User: The target is a PadR family transcriptional regulator from Paludibaculum: MPPQNSAQTALDLLILTLLDRRGPLHGYAIANFIEDLSDEALKVEEGSLYPALHRMEEKGWVAAEWTITGSKRRARQYSITHGGQSQLSAETQRWAGFSLGVARVLQQA

The starting design is an 81-residue minibinder: SREEAAAEVVSLFVNGRAEEGAALARRVVRERARDPEELEEALGNAAIFLDELEEAVREGDTEEIAKLRKGFVRLLRSLPN

Folding the sequences together gives this model.
């Protein structure tokens, strides 16, 4: 698995965390937060964000709606649902287990 | 390149040519989207960027302008072309 899949492996966790803590966001803002908050350590792979958002919408973890910008253009805004909050808890626990396992190998290798 | 397009859009706004910059941003987005639904969402994201860029330029917020330039590169990267 290439190292860049670690960003993709955690993409659902990152999206749900952002929507939970910052409220509704457009995909533009989601991508920016992931890369800015990680100080560019994480990259969202080309063409991966919107398929992930669509998949999460199909699963009922996020909802999308059209909003009106100041320039009268419609923009799609995503929000976390109740199902998304349950999934966020599951993804958080999975990541904690993963992170602990990696740390143990690195310490004992 | 995506970086060149973003730099040109920002340069146009900084130099008082915001309408030309907005037209360029929309044109670059149209060139990279492949279907109508993707295009509509991408144009909406571009509009958010353009609104924020206009405000950052008006306020002289050079740190925000630099962040917004990077954000537009990411928007273009999110498209398939």
């Amino acid at each position: 698995m290439p190292p860049q899949n670690s960003a993709q492996t955690a993409l659902d966790l990152l999206i749900l965390t952002l929507l939970d803590r910052r409220g509704p966001l457009h995909g533009y803002a989601i991508a920016n937060f992931i890369e800015d908050l990680s100080d560019e350590a994480l990259k969202v792979e080309e063409g991966s964000l919107y398929p992930a958002l669509h998949r999460m919408e199909e699963k009922g973890w996020v909802a999308a709606e059209w909003t009106i910008t100041g320039s009268k253009r419609r923009a799609r805004q995503y929000s976390i649902t109740h199902g998304g909050q349950s999934q966020l808890s599951a993804e958080t626990q999975r990541w904690a287990g993963f992170s602990l396992g990696v740390a143990r190998v690195l310490q004992q290798a | 390149s995506r970086e060149e397009a973003a730099a040109e859009v920002v340069s146009l706004f900084v130099n008082g040519r915001a309408e030309e910059g907005a037209a360029l941003a929309r044109r670059v987005v149209r060139e990279r989207a492949r279907d109508p639904e993707e295009l509509e969402e991408a144009l909406g994201n571009a509009a958010i960027f353009l609104d924020e860029l206009e405000e950052a330029v008006r306020e002289g917020d050079t740190e925000e302008i630099a962040k917004l330039r990077k954000g537009f590169v990411r928007l273009l990267r999110s498209l398939p072309n």

Where does it sit on the target?

Expert: Mainly through its third and fourth helices, it covers the target's Tyr28 and Tyr50. Helix 3 also reaches the target strands carrying Trp66 and Arg73, while arginines on helix 4 meet an acidic patch formed by target Glu35, Asp36 and Glu40. All structures and binding changes here are computed predictions, not measurements. Each round is compared with the reference, the best design so far.

User: What happens with binder Ala47 to Arg and Ile48 to Leu?

Expert: Predicted affinity falls sharply, so the starting design remains the reference. On helix 3, Ala47 originally rests against target Arg73, and Ile48 against target His26, Tyr28 and Ala75. The mutant cannot be placed reliably. An arginine facing another arginine could cause repulsion, but this round does not separate the mutations.

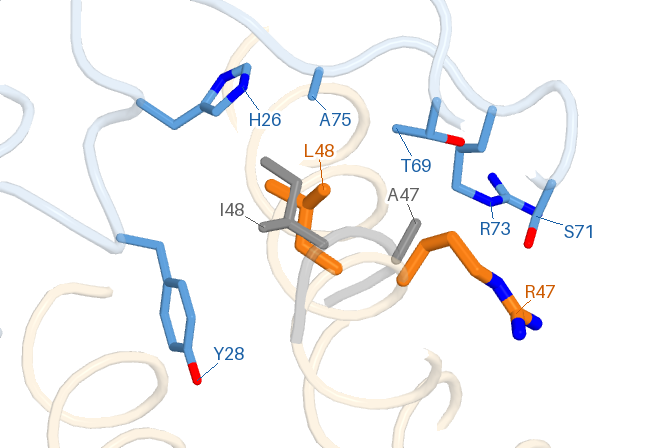
Ile48 to Leu and Ala47 to Arg, with old side chains gray, new ones orange, and target residues, including Tyr28 and Arg73, blue. Each close-up shows one of several predicted models, with close polar atoms joined by dashes; the text goes by what most predictions agree on, which may be fewer bonds.

User: And Leu43 to Phe with Leu75 to Lys?

Expert: The predicted loss is large, and neither is kept. In the reference, Leu43 on helix 3 touches target Arg73, and Leu75 on helix 4 lies against target Tyr28. No trustworthy arrangement emerges for the mutant, so crowding by phenylalanine and burial of lysine's charge are only possibilities.

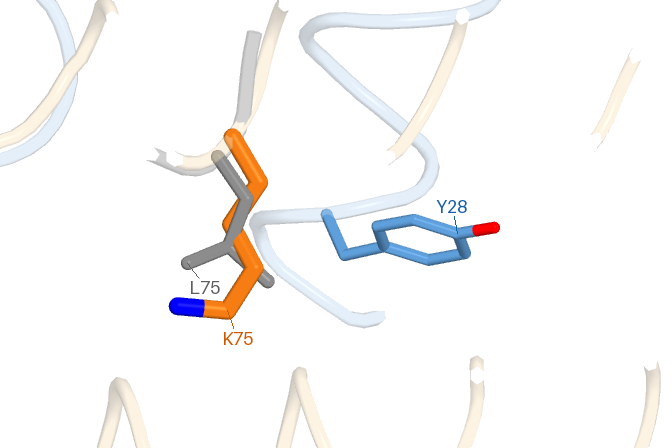
Leu75 to Lys beside target Tyr28.

User: What about Ala47 to Ser and Gly71 to His?

Expert: Predicted affinity rises, and this pair becomes the reference. Ser47 stays against target Arg73 and adds a hydrogen bond to target Thr69. On helix 4, Gly71 hardly reaches the target, whereas His71 lies against its Tyr28 and Asn32 and hydrogen-bonds to its Asn32 and Asp36. Elsewhere, binder Arg30 no longer sits near the like charge of target Arg73, though binder Leu43 loses its contact there and Asn45 its bond to the target backbone. Either new polar side chain could be responsible.

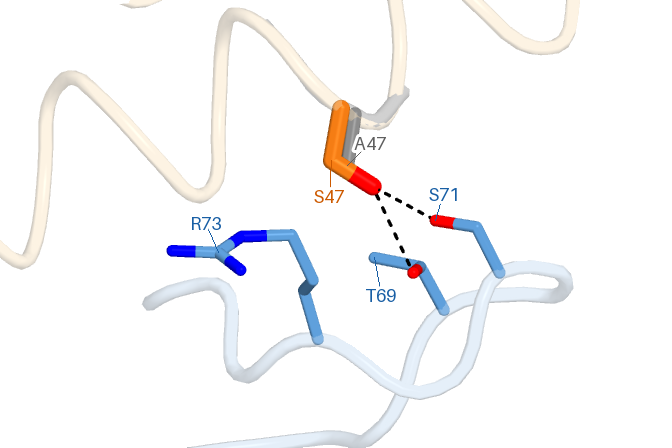
Ala47 to Ser near target Thr69, Ser71 and Arg73.

User: How do Leu43 to Lys and His71 to Phe fare?

Expert: They bring a steep predicted loss, and the reference stands. Position 43 has no stable target contact before or after. Phe71 touches target Tyr28, Asn32 and Asp36 without histidine's hydrogen bonds, and binder Arg77 loses a bond to the backbone of target Val44. A bulky nonpolar ring may suit that polar patch poorly, although the lysine could also contribute.

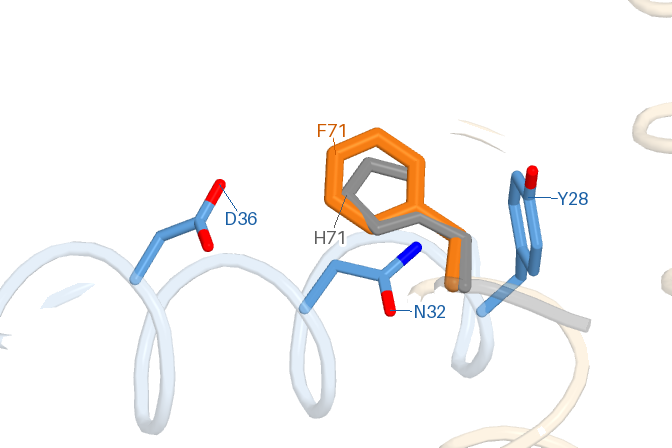
His71 to Phe with target Tyr28, Asn32 and Asp36.

User: What does Ile48 to Leu do alone?

Expert: Predicted affinity is essentially unchanged, so Ile48 stays. Both isomers contact target His26, Tyr28 and Thr69, and leucine also reaches target Ala75. This tolerance points to Arg47 as the likelier problem in the first round, though the background differs.

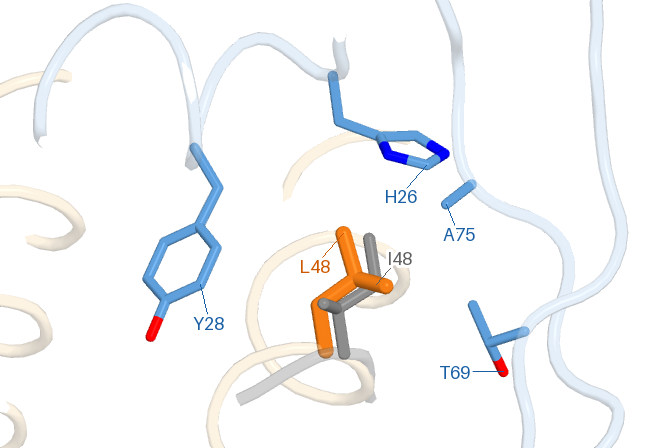
Ile48 to Leu among target His26, Tyr28, Thr69 and Ala75.

User: And Asn45 to Asp?

Expert: This gives a predicted gain, and Asp45 joins the reference. Like asparagine, this helix 3 residue lies against target Tyr28 and hydrogen-bonds to target Tyr50, but it also restores the bond to the backbone of target Tyr28. Nearby, binder Glu38 and Ala42 now touch target Tyr50, and binder Arg34 bonds to the backbone of target Gly47. Aspartate is similar in size but a stronger hydrogen-bond acceptor, which plausibly seats the helix better.

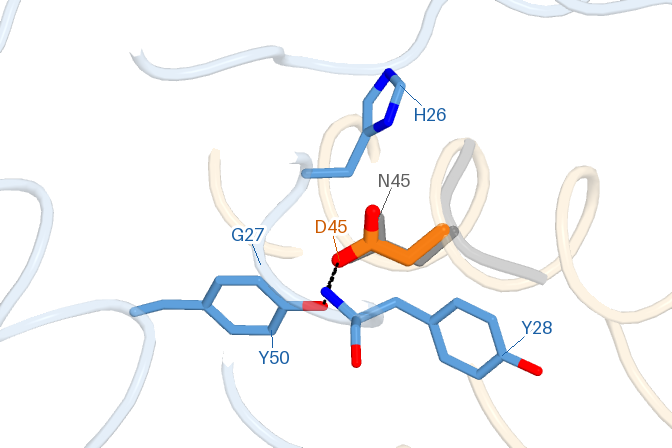
Asn45 to Asp with target His26, Gly27, Tyr28 and Tyr50.

User: What comes of Ser78 to Ile and Asn81 to Gln?

Expert: Predicted affinity holds level, and neither is adopted. Ser78 on helix 4 touches target Leu49 and Tyr50. Isoleucine adds contact with target Val44 and a backbone bond to target Gly47, without evident benefit. Loop residue 81 bonds to target Glu46 through its own backbone either way, so its side chain may matter little.

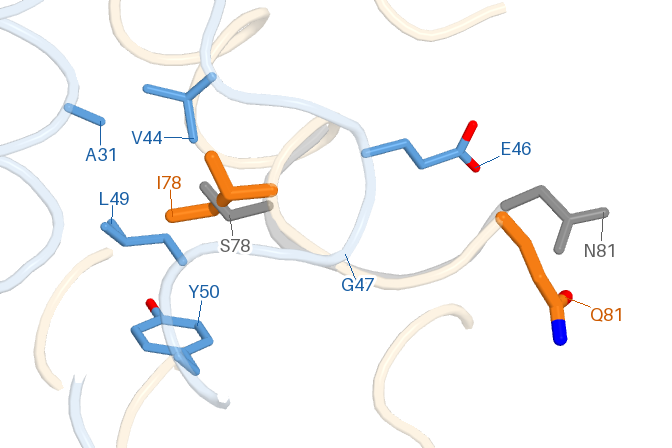
Ser78 to Ile and Asn81 to Gln near target Val44, Glu46, Leu49 and Tyr50.

User: How about Leu43 to Val, Asp45 to Tyr and Arg74 to Lys?

Expert: Predicted affinity falls a long way, and all three are dropped. In the reference, Leu43 touches target Arg73, Asp45 bonds to both central target tyrosines, and Arg74 forms salt bridges across the acidic patch. The mutant's placement is too uncertain to read contacts from. Tyrosine may be too large at 45, and lysine may not match arginine's spread of bonds, but no mutation can be singled out.

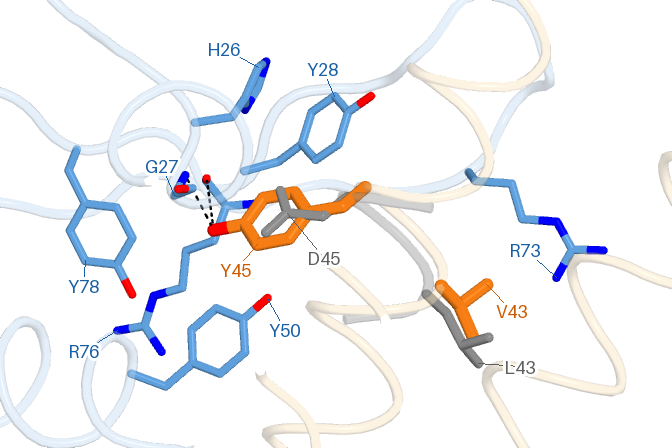
Asp45 to Tyr and Leu43 to Val with target Tyr28, Tyr50 and Arg73.

User: And Glu41 to Ala, Glu52 to Asp and Leu79 to Met?

Expert: A large predicted loss leaves the reference as it is. On helix 3, Ala41 still touches target Tyr50 and Arg76 but gives up glutamate's hydrogen bonds to target His54 and Tyr78. Glu52 bonds to target Tyr28, which the shorter Asp52 only grazes. Loop residue 79 contacts target Tyr50 in both forms. The lost reach of one or both glutamates is a reasonable explanation.

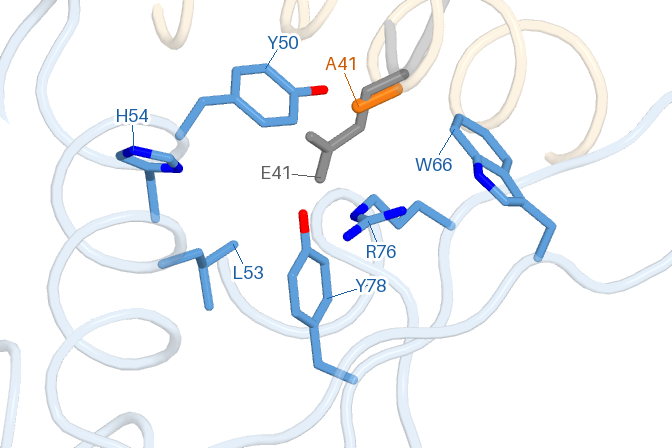
Glu41 to Ala among target Tyr50, His54, Arg76 and Tyr78.

User: What follows from Asp45 to Met and Pro80 to Asn?

Expert: Predicted affinity falls heavily, so both are discarded. Met45 lies against target Gly27, Tyr28 and Tyr50 but makes none of aspartate's hydrogen bonds, and binder Arg34, Glu38 and Glu41 lose contacts too. Asn80 settles against target Gly47, which proline only brushes. Position 45 seems to need a compact polar group, though replacing proline may also loosen the binder's tail.

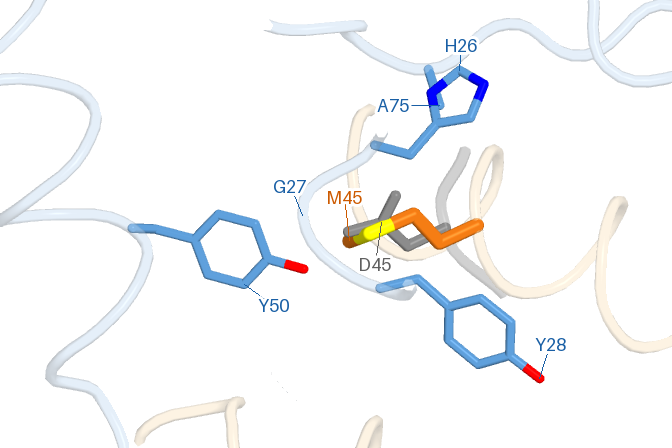
Asp45 to Met beside target Gly27, Tyr28 and Tyr50.

User: What about reverting His71 to Gly?

Expert: There is no appreciable predicted change, and His71 stays. Glycine gives up the hydrogen bonds to target Asn32 and Asp36 and scarcely meets target Tyr28, while binder Glu52 loses its bond to that tyrosine. These bonds therefore look dispensable here, which shifts suspicion in the earlier glutamate round toward position 41.

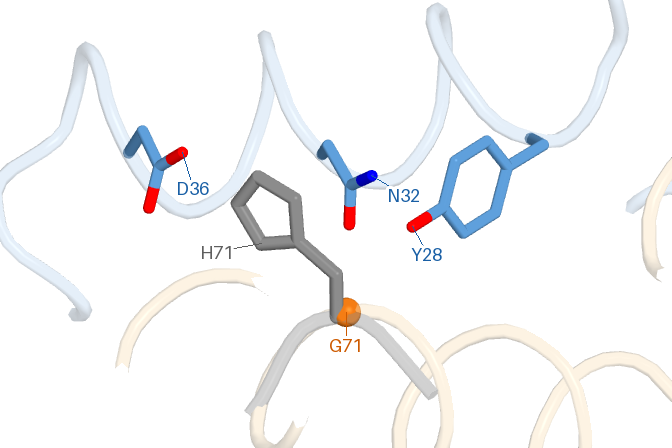
His71 to Gly with target Tyr28, Asn32 and Asp36.

User: And Arg34 to Ser?

Expert: Predicted affinity stays about the same, and the reference keeps Arg34. From a binder loop, arginine bonds to the backbone of target Gly47 and touches target Pro51, while serine makes no lasting contact. Holding a long, flexible side chain still may cost about as much as those contacts return.

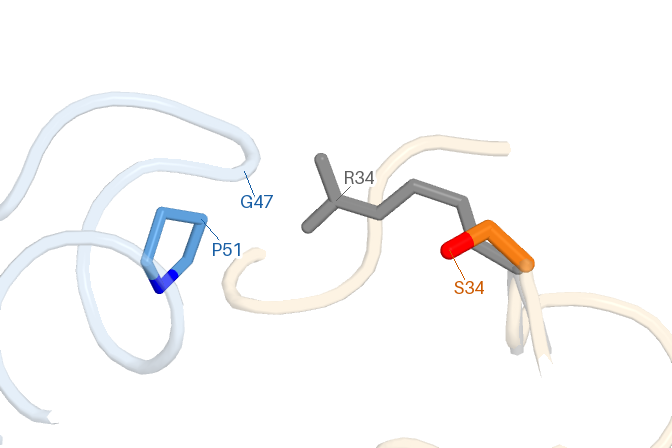
Arg34 to Ser near target Gly47 and Pro51.

User: How do Ser47 to Trp, Leu68 to Ala and Ser78 to Met do?

Expert: Together they yield a predicted gain and form the new reference. Trp47 lies against target Arg73 without serine's bond to target Thr69, and aromatic rings often pair well with arginine. Met78 keeps the contacts with target Leu49 and Tyr50 and extends to target Gly27, Tyr28 and Ala31. On helix 4, Ala68 loses leucine's glancing contact with target Tyr28, and His71 loses its hydrogen bonds. Better packing may explain the gain, but the credit belongs to the set.

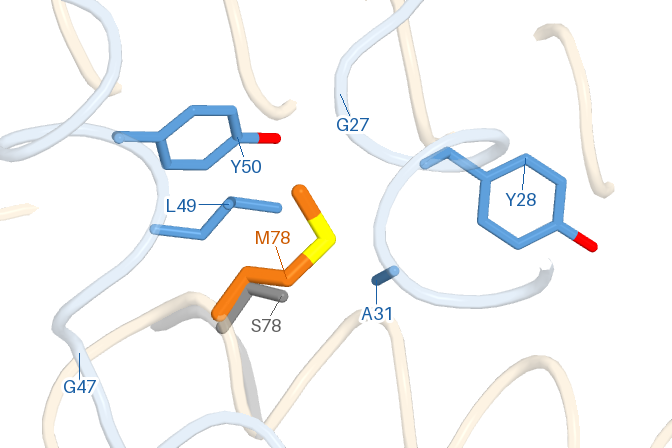
Ser78 to Met among target Tyr28, Ala31, Leu49 and Tyr50.

User: What about binder Glu40 to Leu, Phe49 to Trp and His71 to Phe?

Expert: The result is a large predicted loss, and none is retained. On helix 3, Glu40 touches target Trp66 and forms a salt bridge with target Arg74; leucine loses the bridge and most of that contact. Trp49, although larger, only skims target Tyr28, where Phe49 rests against it. Phe71 keeps contact with that tyrosine and adds target Asn32, while binder Arg34 and Arg77 lose bonds to the target backbone. Any of the three mutations could contribute.

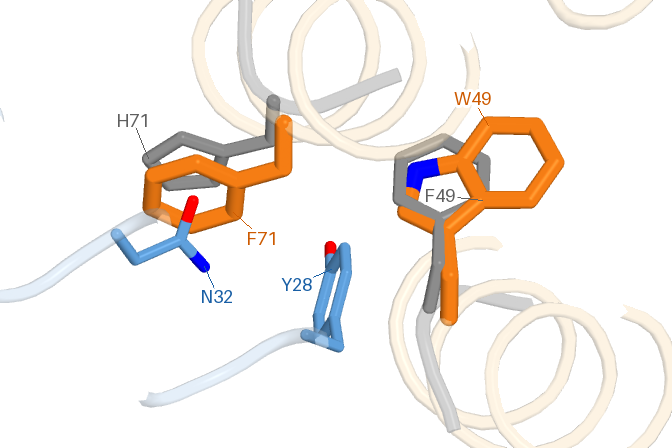
His71 to Phe and Phe49 to Trp beside target Tyr28 and Asn32.

User: And Met78 to Leu?

Expert: Predicted affinity hardly moves, so Met78 remains. Leucine contacts target Leu49 and Tyr50 but misses target Gly27, Tyr28 and Ala31. Methionine's extra reach thus seems unnecessary, and is unlikely by itself to explain the earlier gain.

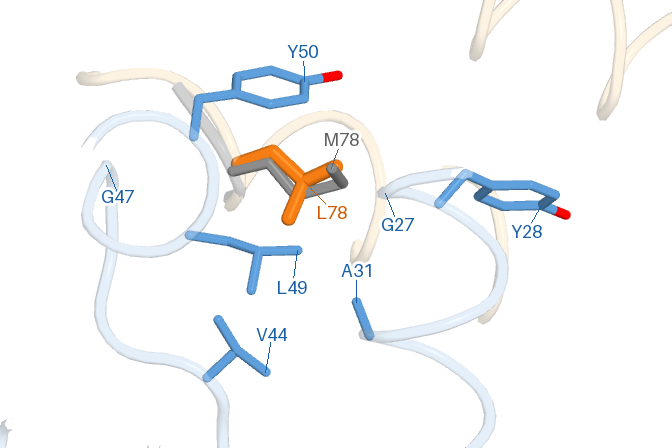
Met78 to Leu with target Tyr28, Ala31, Leu49 and Tyr50.

User: What happens with Ile48 to Phe, Phe49 to Ile and Met78 to Tyr?

Expert: Predicted affinity falls far below that of the reference, which is kept. Phe48 retains isoleucine's contacts and adds target Thr69, and Ile49 still touches target Tyr28. Binder Tyr78 leaves target Gly27 and Tyr50, reaches target Val44, and bonds to target Asn32 and Gly47. Meanwhile, binder His71 and Leu75 come away from target Tyr28. The new rings may disturb the fit around that tyrosine, though their effects are not separated.

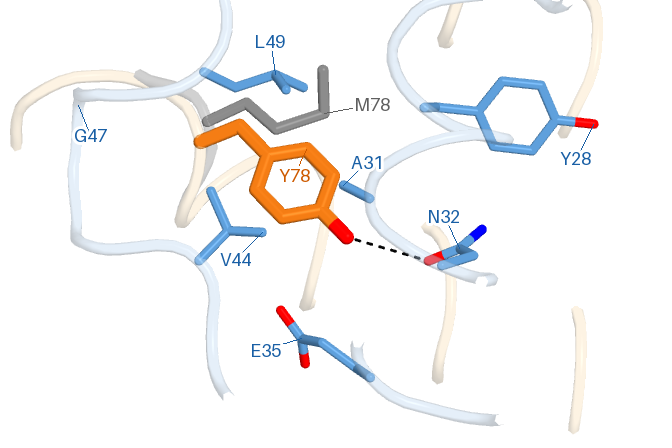
Met78 to Tyr near target Tyr28, Asn32, Val44 and Leu49.

User: Which design is best overall?

Expert: It carries Asn45 to Asp, Ala47 to Trp, Leu68 to Ala, Gly71 to His and Ser78 to Met. Its predicted affinity is far above that of the start, and its interface is modelled with confidence. Its sequence is: SREEAAAEVVSLFVNGRAEEGAALARRVVRERARDPEELEEALGDAWIFLDELEEAVREGDTEEIAKARKHFVRLLRMLPN

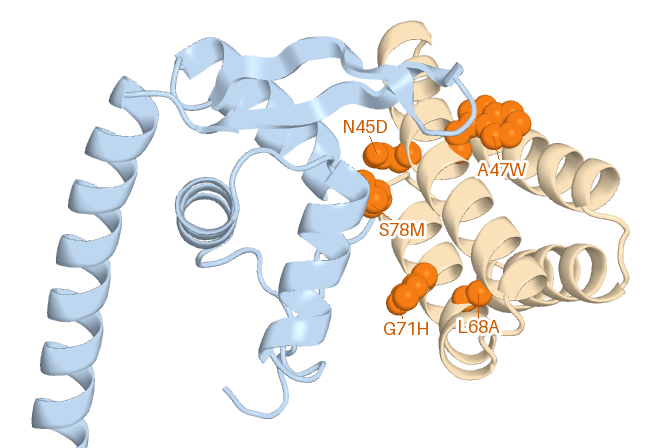
The whole final complex, with the target pale blue, the binder pale orange and side chains that differ from the start as orange spheres.

User: What does this target want from a binder?

Expert: The predictions favor a close fit around target Tyr28 and Tyr50. The clearest preference is for a short hydrogen-bond acceptor, aspartate, at binder position 45. Around it they favor nonpolar binder side chains: isoleucine or leucine at 48, phenylalanine at 49, leucine at 75, and methionine or leucine at 78. Serine and tryptophan at 47 each appear in a predicted gain, though never alone.

The favored designs also keep binder Glu41 bonded to target His54 and Tyr78, binder Glu40 paired with target Arg74, and binder Arg74 and Arg77 facing the acidic patch, although none of these is tested singly. The side chains of binder Arg34 and His71 appear optional.

The predictions disfavor combinations that put positive charge at binder position 47 or 75, bulk at 45, phenylalanine at 71 or aromatic rings at 48 and 78, or that remove the glutamate at 40 or 41. Each warning rests on mutations made together, so it is less certain than the preference for Asp45.